# Designing a minibinder for a DjlA N-terminal domain-containing protein

The target was a co-chaperone DjlA N-terminal domain-containing protein from Verrucomicrobiota.

Target sequence: MSFLSFLFPAQPETASDWNQDQREALVDLLYLSIYVDNHISLLEEKKVEEELKRADWDGPTSSILYVQDAVTRGRNAKSDPAYKAEYLNSIANRLDEKKTAALKALDKVLSSDGTDSKEASFLKEVAAAFKL

Starting binder sequence: SSREELEEAIKEFERLAEKWNIQYAKEVAEYAKEVKKKIDAEATKELLNIAKVLLEEMKKAKTREEFMRAVLRLDIHAGLFD

Predicted structure:
């Protein structure tokens, strides 16, 4: 079972207490981390896509098209610190009460490839933006 | 050389993008060309290995969605070298 399955349950009647805006914000955070930290393997990215494919995605945009847009935003944030700060604030606001859960999910993703100082620095940056 | 191999891989990707006639795939092909121009020999080897895996996924794709997912993966990973 992948680390994302606790955020995207397989059974709708036991429904996650995450709404679609919160799910989208989590996706935004994960793909932002790819470009800021430059840290994902082809296998790990494939696992994220497979979980999104299985998820009960309820947005107006399909999960594949949403990820396409999230990737673009992550690249912009990599090279534009003001954009990154605004983007993190947007993510925090959309996560609302789920900020701690999202940070924990990010920590799990970053920890799966081992430890490095860039990962620790980005986690601190996100925690600060989330006021955690 | 790895540079020549990457050039050939991108040409094959272009051919597949044209075959499926998907605008996003054509855009990713152009992006991959721009990234190729910027990267050194070591990064060229890394991107080539990724491109080979993803080209095989694209060739095996039976649906537009399967092809689009492989294209998205190429977009993501090419972006790591930009």
């Amino acid at each position: 079972m992948s680390f994302l399955s606790f955020l995207f349950p397989a059974q709708p009647e036991t429904a996650s207490d995450w709404n679609q805006d919160q799910r989208e914000a989590l996706v935004d955070l994960l793909y932002l981390s790819i470009y800021v930290d430059n840290h994902i393997s082809l296998l790990e990215e494939k696992k994220v896509e497979e979980e999104l494919k299985r998820a009960d995605w309820d947005g107006p945009t399909s999960s594949i098209l949403y990820v396409q847009d999230a990737v673009t935003r992550g690249r912009n944030a990599k090279s534009d610190p003001a954009y990154k700060a605004e983007y993190l604030n947007s993510i925090a606001n959309r996560l609302d009460e789920k900020k701690t859960a999202a940070l924990k999910a990010l920590d799990k993703v970053l920890s799966s490839d081992g430890t490095d100082s860039k990962e620790a620095s980005f986690l601190k940056e996100v925690a600060a933006a989330f006021k955690l | 050389s790895s540079r020549e191999e990457l050039e050939e891989a991108i040409k094959e990707f272009e051919r597949l993008a044209e075959k499926w006639n998907i605008q996003y795939a054509k855009e990713v092909a152009e992006y991959a060309k721009e990234v190729k121009k910027k990267i050194d020999a070591e990064a060229t080897k890394e991107l080539l290995n990724i491109a080979k895996v993803l080209l095989e996924e694209m060739k095996k794709a039976k649906t537009r969605e399967e092809f689009m997912r492989a294209v998205l993966r190429l977009d993501i990973h090419a972006g790591l070298f930009d």

All structures and binding effects described here were computed rather than measured.

## The fourth helix and its neighbours

Round 1 tested Tyr31→Trp + Ile76→Trp. Binder Tyr31 had rested against target Arg75, while Ile76 had packed against target Tyr31, Glu45 and Val71 and hydrogen-bonded through its backbone to target Tyr35. The pair was predicted to leave the binder far less able to bind. No reliable complex emerged. Tryptophan may have been too bulky at 76, though either replacement could have been responsible.

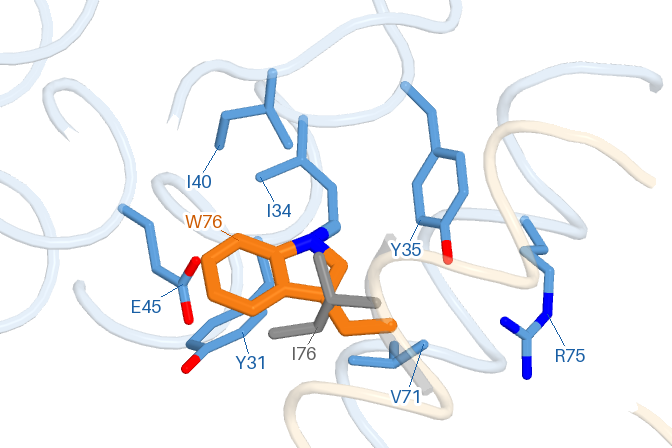
Ile76→Trp near target Tyr31, Tyr35, Glu45 and Val71, with the old side chain gray, the new one orange and target residues blue. Here and below, any dashes link polar atoms that lie close in one sampled model; some don't hold up in repeat predictions, and the text doesn't count them.

Round 2 combined Glu65→Lys + Arg73→Ala. Binder Glu65 had grazed target Lys53 and Ile64, and Arg73 had formed salt bridges with target Glu45 and Glu49. The computed verdict was strongly destabilizing for binding. The binder's position became uncertain. Alanine cannot pair with acids, and a lysine near target Lys53 may have added repulsion.

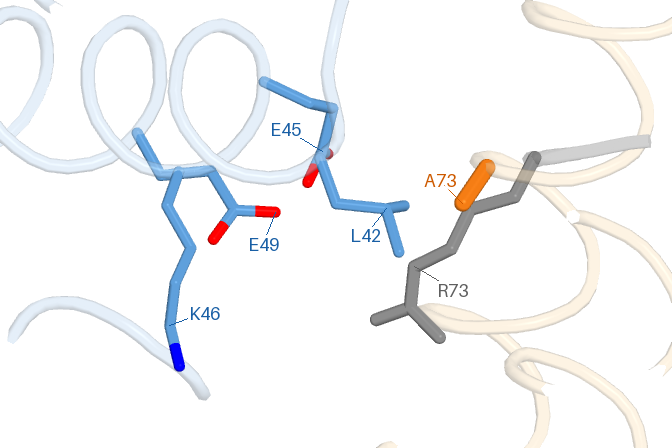
Arg73→Ala with target Leu42, Glu45, Lys46 and Glu49.

Round 3 made the single replacement Arg69→Asn. The arginine had lain against target Ile64 and the like-charged Lys53. The predicted effect on affinity was detrimental. Asn69 kept only Ile64, and binder Arg73 lost its salt bridge to target Glu49. Reduced packing probably outweighed any relief from repulsion.

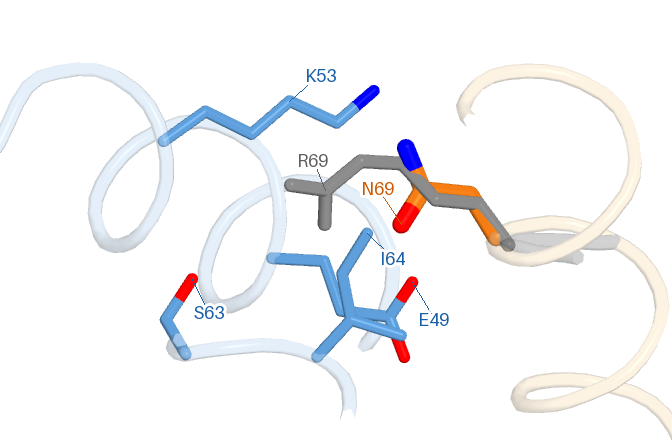
Arg69→Asn with target Glu49, Lys53 and Ile64.

Round 4 tried Leu80→Asp, where the leucine had contacted target Ile34, Tyr35 and Asn38. The predicted outcome was a large loss of affinity. No binding mode could be trusted. A short, charged side chain was probably costly to bury against this partly nonpolar patch.

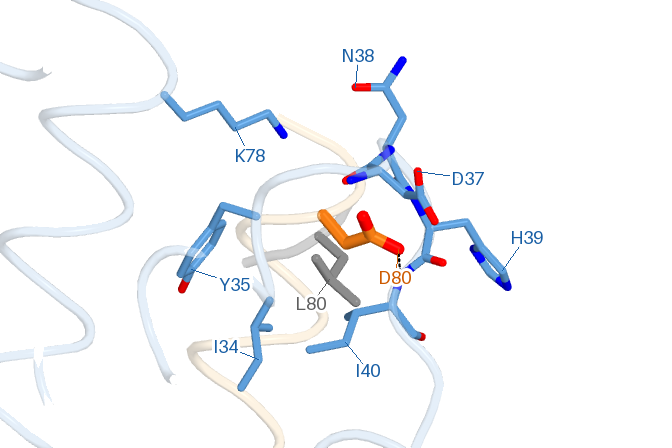
Leu80→Asp with target Ile34, Tyr35, Asp37 and Asn38.

Round 5 paired Tyr31→Gln + His77→Asn. Binder Tyr31 had leaned on target Arg75, and His77 on target Ser41 and Leu42. Versus the parent sequence, the variant was modelled to bind much worse. It found no convincing placement. Both replacements removed a ring, and either loss of flat packing surface might have mattered.

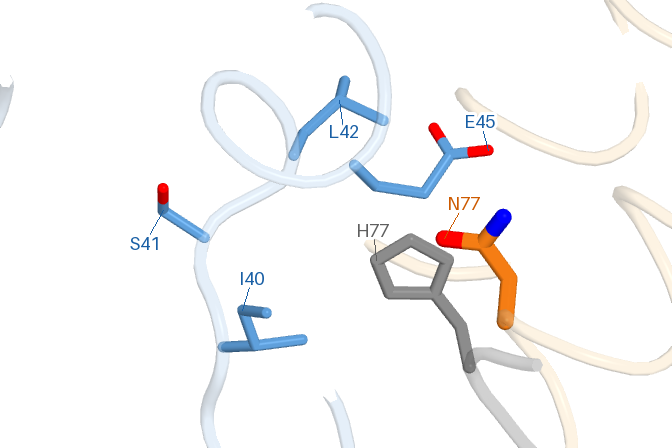
His77→Asn with target Ile40, Ser41, Leu42 and Glu45.

Round 6 returned to the binder arginine beside target Lys53 and Ile64, with Arg69→Ile. Predicted binding strength was about level with that of the parent sequence, which was retained. Ile69 touched both target residues without the like charge, although binder Glu57 lost its salt bridge to target Lys46. Taken with the asparagine result, this suggested that packing mattered more than charge at 69.

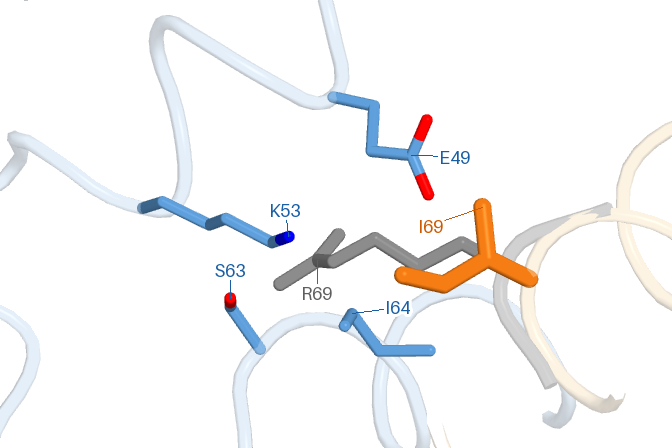
Arg69→Ile with target Glu49, Lys53 and Ile64.

Round 7 tested Arg69→Val + Leu72→Tyr. Binder Arg69 had covered target Lys53 and Ile64, and Leu72 had sat against target Val67 and Gln68. The variant was expected to be far less able to bind. Its docking was unresolved. Valine may have offered too little surface, or tyrosine may have crowded the target helix.

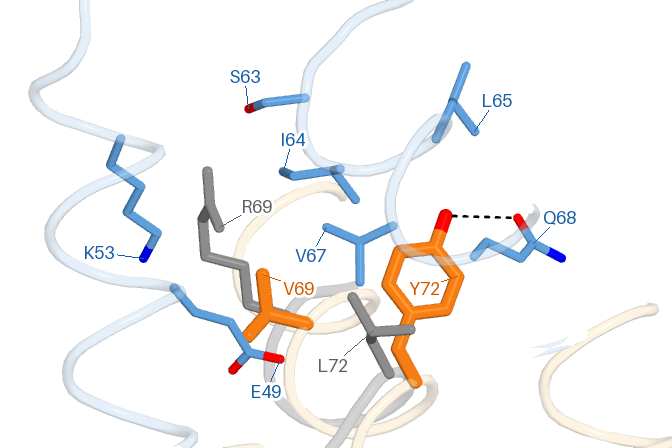
Arg69→Val + Leu72→Tyr with target Lys53, Ile64, Val67 and Gln68.

## The helical faces around target Glu45, Gln68 and Arg75

Round 8 combined Leu54→Arg + Arg73→Phe. Binder Leu54 had touched target Leu42, and Arg73 had paired with target Glu45 and Glu49. The computed verdict was destabilizing for binding. Arg54 took over the salt bridge to Glu45, Phe73 lay against that same glutamate, and binder Arg69 paired with Glu49. However, binder Val53 and position 54 both left target Leu42, and the Glu57 bridge to target Lys46 disappeared. The substitute charge pairs apparently did not make up for these losses.

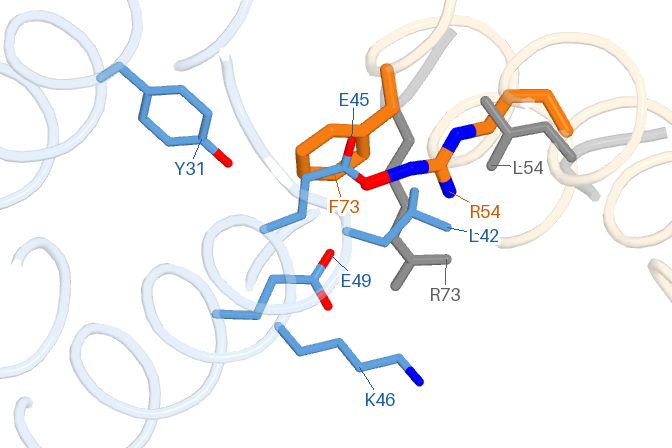
Leu54→Arg + Arg73→Phe with target Leu42, Glu45, Lys46 and Glu49.

Round 9 tried Glu65→Arg + Leu72→Val. Binder Glu65 had lightly brushed target Lys53 and Ile64, while Leu72 had met target Val67 and Gln68. The predicted effect on affinity was severely detrimental. No dependable complex formed in the model. Repulsion from Lys53 and valine's shorter reach were both plausible causes.

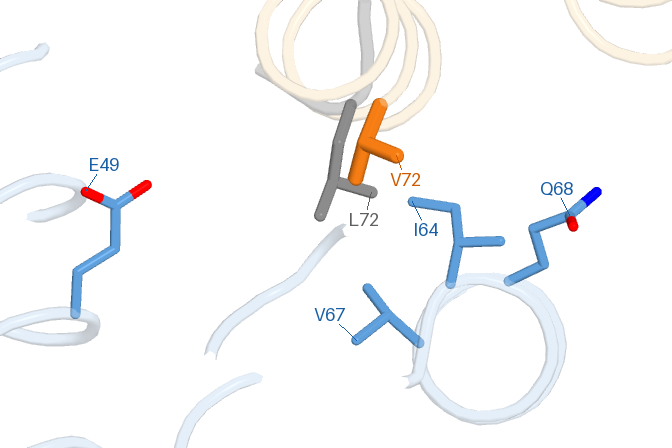
Leu72→Val with target Ile64, Val67 and Gln68.

Round 10 paired Tyr24→Phe + Ile76→Ser. Binder Tyr24 had touched target Gln68, and Ile76 had nestled among target Tyr31, Glu45 and Val71. A large loss of affinity was predicted. The binder had no well-defined position. Serine probably left the site at 76 underfilled, though the missing hydroxyl at 24 may have contributed.

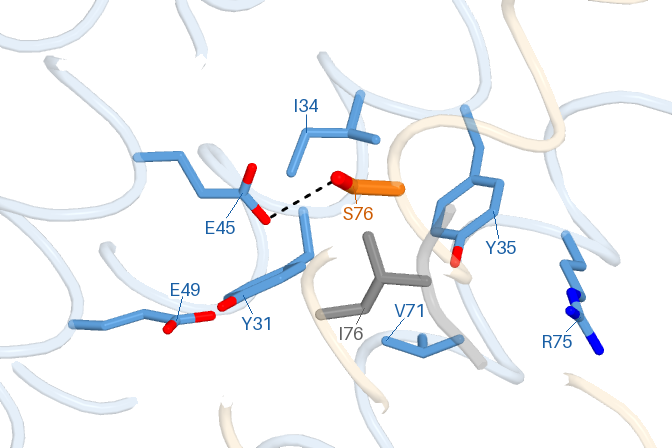
Ile76→Ser with target Tyr31, Tyr35, Glu45 and Val71.

Round 11 tested Leu72→Val + Gly79→Asp. Binder Leu72 had contacted target Val67 and Gln68, and Gly79 had skimmed target Tyr35, Arg75 and Lys78. Against the parent sequence, this variant was computed to bind far worse. Again no credible placement emerged. Valine was shared with round 9, which cast suspicion on it, but an aspartate at 79 might also have lacked room.

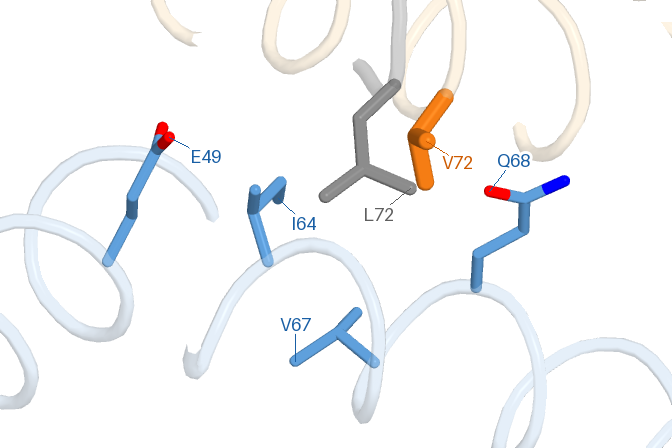
Leu72→Val with target Glu49, Ile64, Val67 and Gln68.

Round 12 combined Tyr31→Leu + Thr44→Glu. Binder Tyr31 had packed against target Arg75, whereas Thr44 had no lasting target contact. Modelled binding strength was lower than for the parent sequence. Leu31 only grazed Arg75, and Glu44 stayed clear of the target. Binder Leu54 also left target Leu42, and Asp82 lost its backbone hydrogen bond to target Lys78. Tyrosine's ring may have suited the flat arginine group better, although that replacement was not isolated.

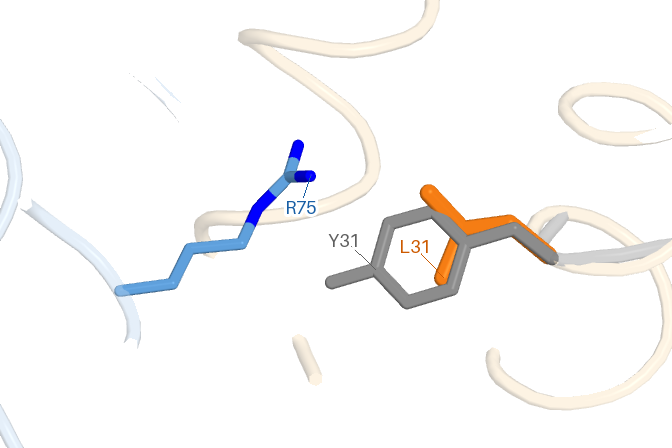
Tyr31→Leu beside target Arg75.

Round 13 made the single replacement Asp75→Asn. The binder aspartate had held target Arg75 through a salt bridge and a backbone hydrogen bond. The change was predicted to leave the binder better able to bind, and the variant became the parent sequence. Asn75 kept the backbone bond and exchanged the salt bridge for a neutral hydrogen bond, while binder Glu57 lost its bridge to target Lys46. These contacts did not explain the gain, but an amide may have been cheaper to strip of water than a carboxylate.

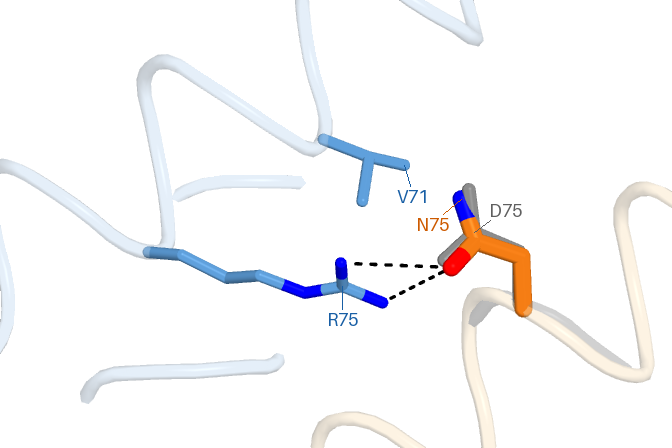
Asp75→Asn with target Val71 and Arg75.

Round 14 added Lys52→Arg + Leu72→Asn to the new parent sequence. Binder Lys52 had made no persistent contact, and Leu72 had rested on target Val67 and Gln68. The computed verdict was stabilizing for binding, and both replacements were carried forward. Arg52 remained off the interface, while Asn72 hydrogen-bonded to target Gln68 and the backbone of Ile64. An amide of roughly leucine's size could plausibly make bonds here that valine could not, without tyrosine's bulk. A contribution from Arg52 could not be excluded.

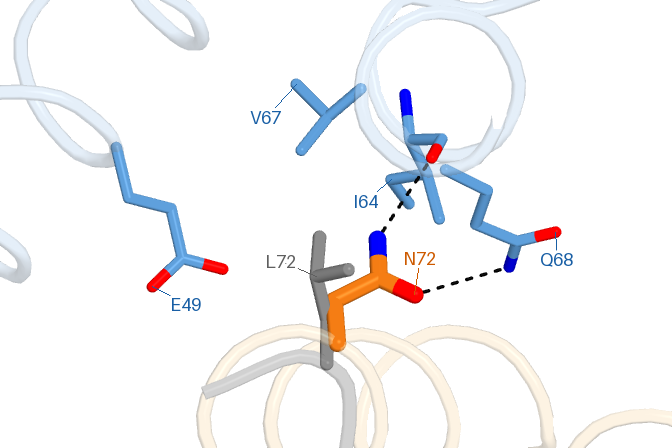
Leu72→Asn with target Ile64, Val67 and Gln68.

## The target loop at His39–Ser41 and its surroundings

Round 15 tested Tyr24→Gln + His77→Arg. Binder Tyr24 had contacted target Gln68, and His77 target Leu42. The expected effect on affinity was detrimental, so the parent sequence stayed. Gln24 touched target Leu65 and Gln68, and Arg77 still met Leu42. However, binder Val53 and Leu54 came away from Leu42, and Asn72 lost its hydrogen bond to Gln68. Disturbing these neighbours probably accounted for the decline.

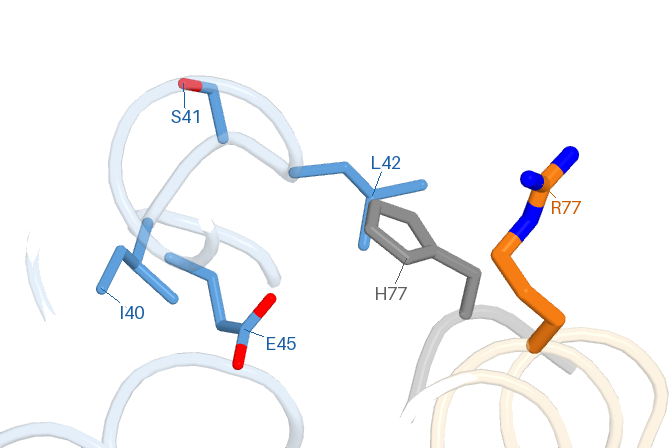
His77→Arg with target Ile40, Ser41, Leu42 and Glu45.

Round 16 combined Lys36→Met + Leu80→Gln. Binder Lys36 had no regular target partner. Leu80 had packed against target Ile34, Tyr35 and Asn38, with a backbone hydrogen bond to Asn38. The predicted outcome was a gain of affinity, and this variant became the parent sequence. Met36 made no steady contact, but Gln80 lay against target Ile34, His39 and Ile40 and hydrogen-bonded to the Ile40 backbone. Longer than aspartate and uncharged, glutamine seemed able both to pack and to bond with the loop, though Met36 may have helped indirectly.

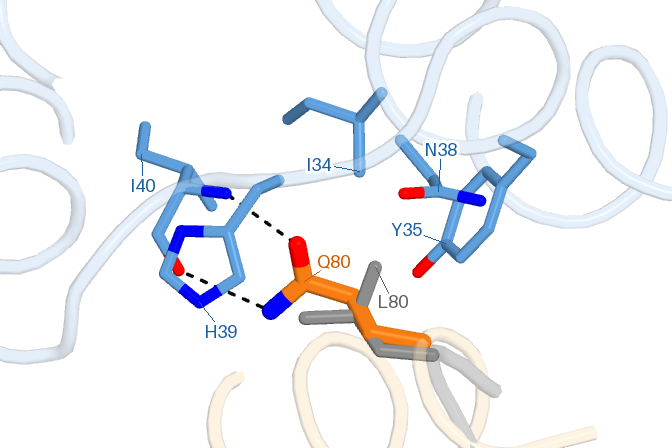
Leu80→Gln with target Ile34, Tyr35, His39 and Ile40.

Round 17 tried Arg69→Ile + Ile76→Tyr. Binder Arg69 had lain against target Glu49, Lys53 and Ile64. Ile76 had contacted target Tyr31, Glu45 and Val71, with its backbone bonded to Tyr35. Versus the parent sequence, the pair was predicted to bind far worse. Ile69 lost Lys53, while Tyr76 gained target Ile34 but lost Tyr31 and the Tyr35 bond. Binder Asn72 also lost its bond to target Gln68. Since Arg69→Ile alone had been neutral in an earlier parent sequence, an oversized tyrosine was the likelier cause.

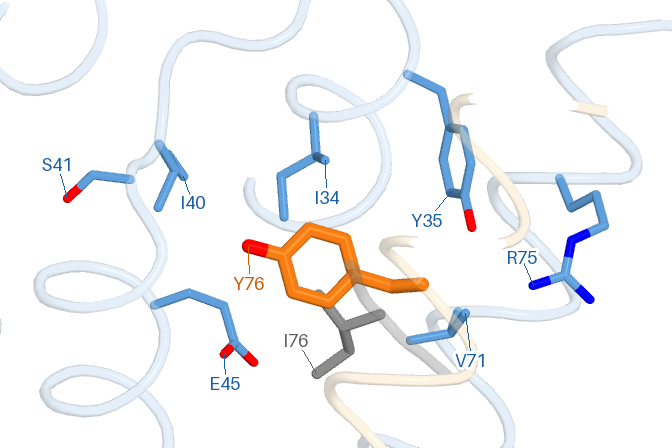
Ile76→Tyr with target Ile34, Tyr35, Glu45 and Val71.

## What the predictions favored

The best design came from round 16 and carried Lys36→Met + Lys52→Arg + Leu72→Asn + Asp75→Asn + Leu80→Gln. It was predicted to bind far better than the starting design, with a confidently modelled interface.

Final binder sequence: SSREELEEAIKEFERLAEKWNIQYAKEVAEYAKEVMKKIDAEATKELLNIARVLLEEMKKAKTREEFMRAVNRLNIHAGQFD

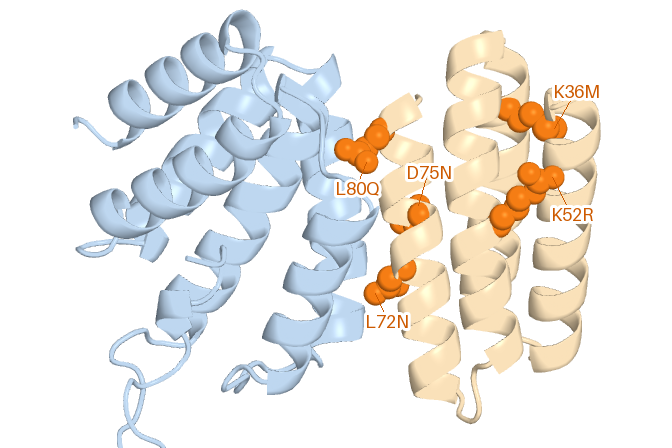
The whole final complex, with the target pale blue, the binder pale orange and side chains that differ from the start as orange spheres.

The binder's fourth helix carried most of the interface. The predictions favored a medium-sized nonpolar residue at 76, with isoleucine fitting against target Tyr31 and Val71, and arginine at 73 facing target Glu45 and Glu49. Around these they favored neutral amides: Asn72 for target Gln68 and the Ile64 backbone, Asn75 for target Arg75, and Gln80 for the target loop at Ile40. Only Asn75 was tested alone.

Position 69 appeared to need enough side chain to cover target Lys53 and Ile64, which arginine or isoleucine supplied. The best design also kept binder Tyr24 against target Gln68, Tyr31 against target Arg75, and Ile50, Val53 and His77 around target Leu42.

The predictions argued most directly against aspartate at 80 and asparagine at 69. On the weaker evidence of paired replacements, they also disfavored aromatic residues or serine at 76, valine or tyrosine at 72, positive charge at 65, aspartate at 79, and giving up binder Tyr24, Tyr31, Arg73 or His77.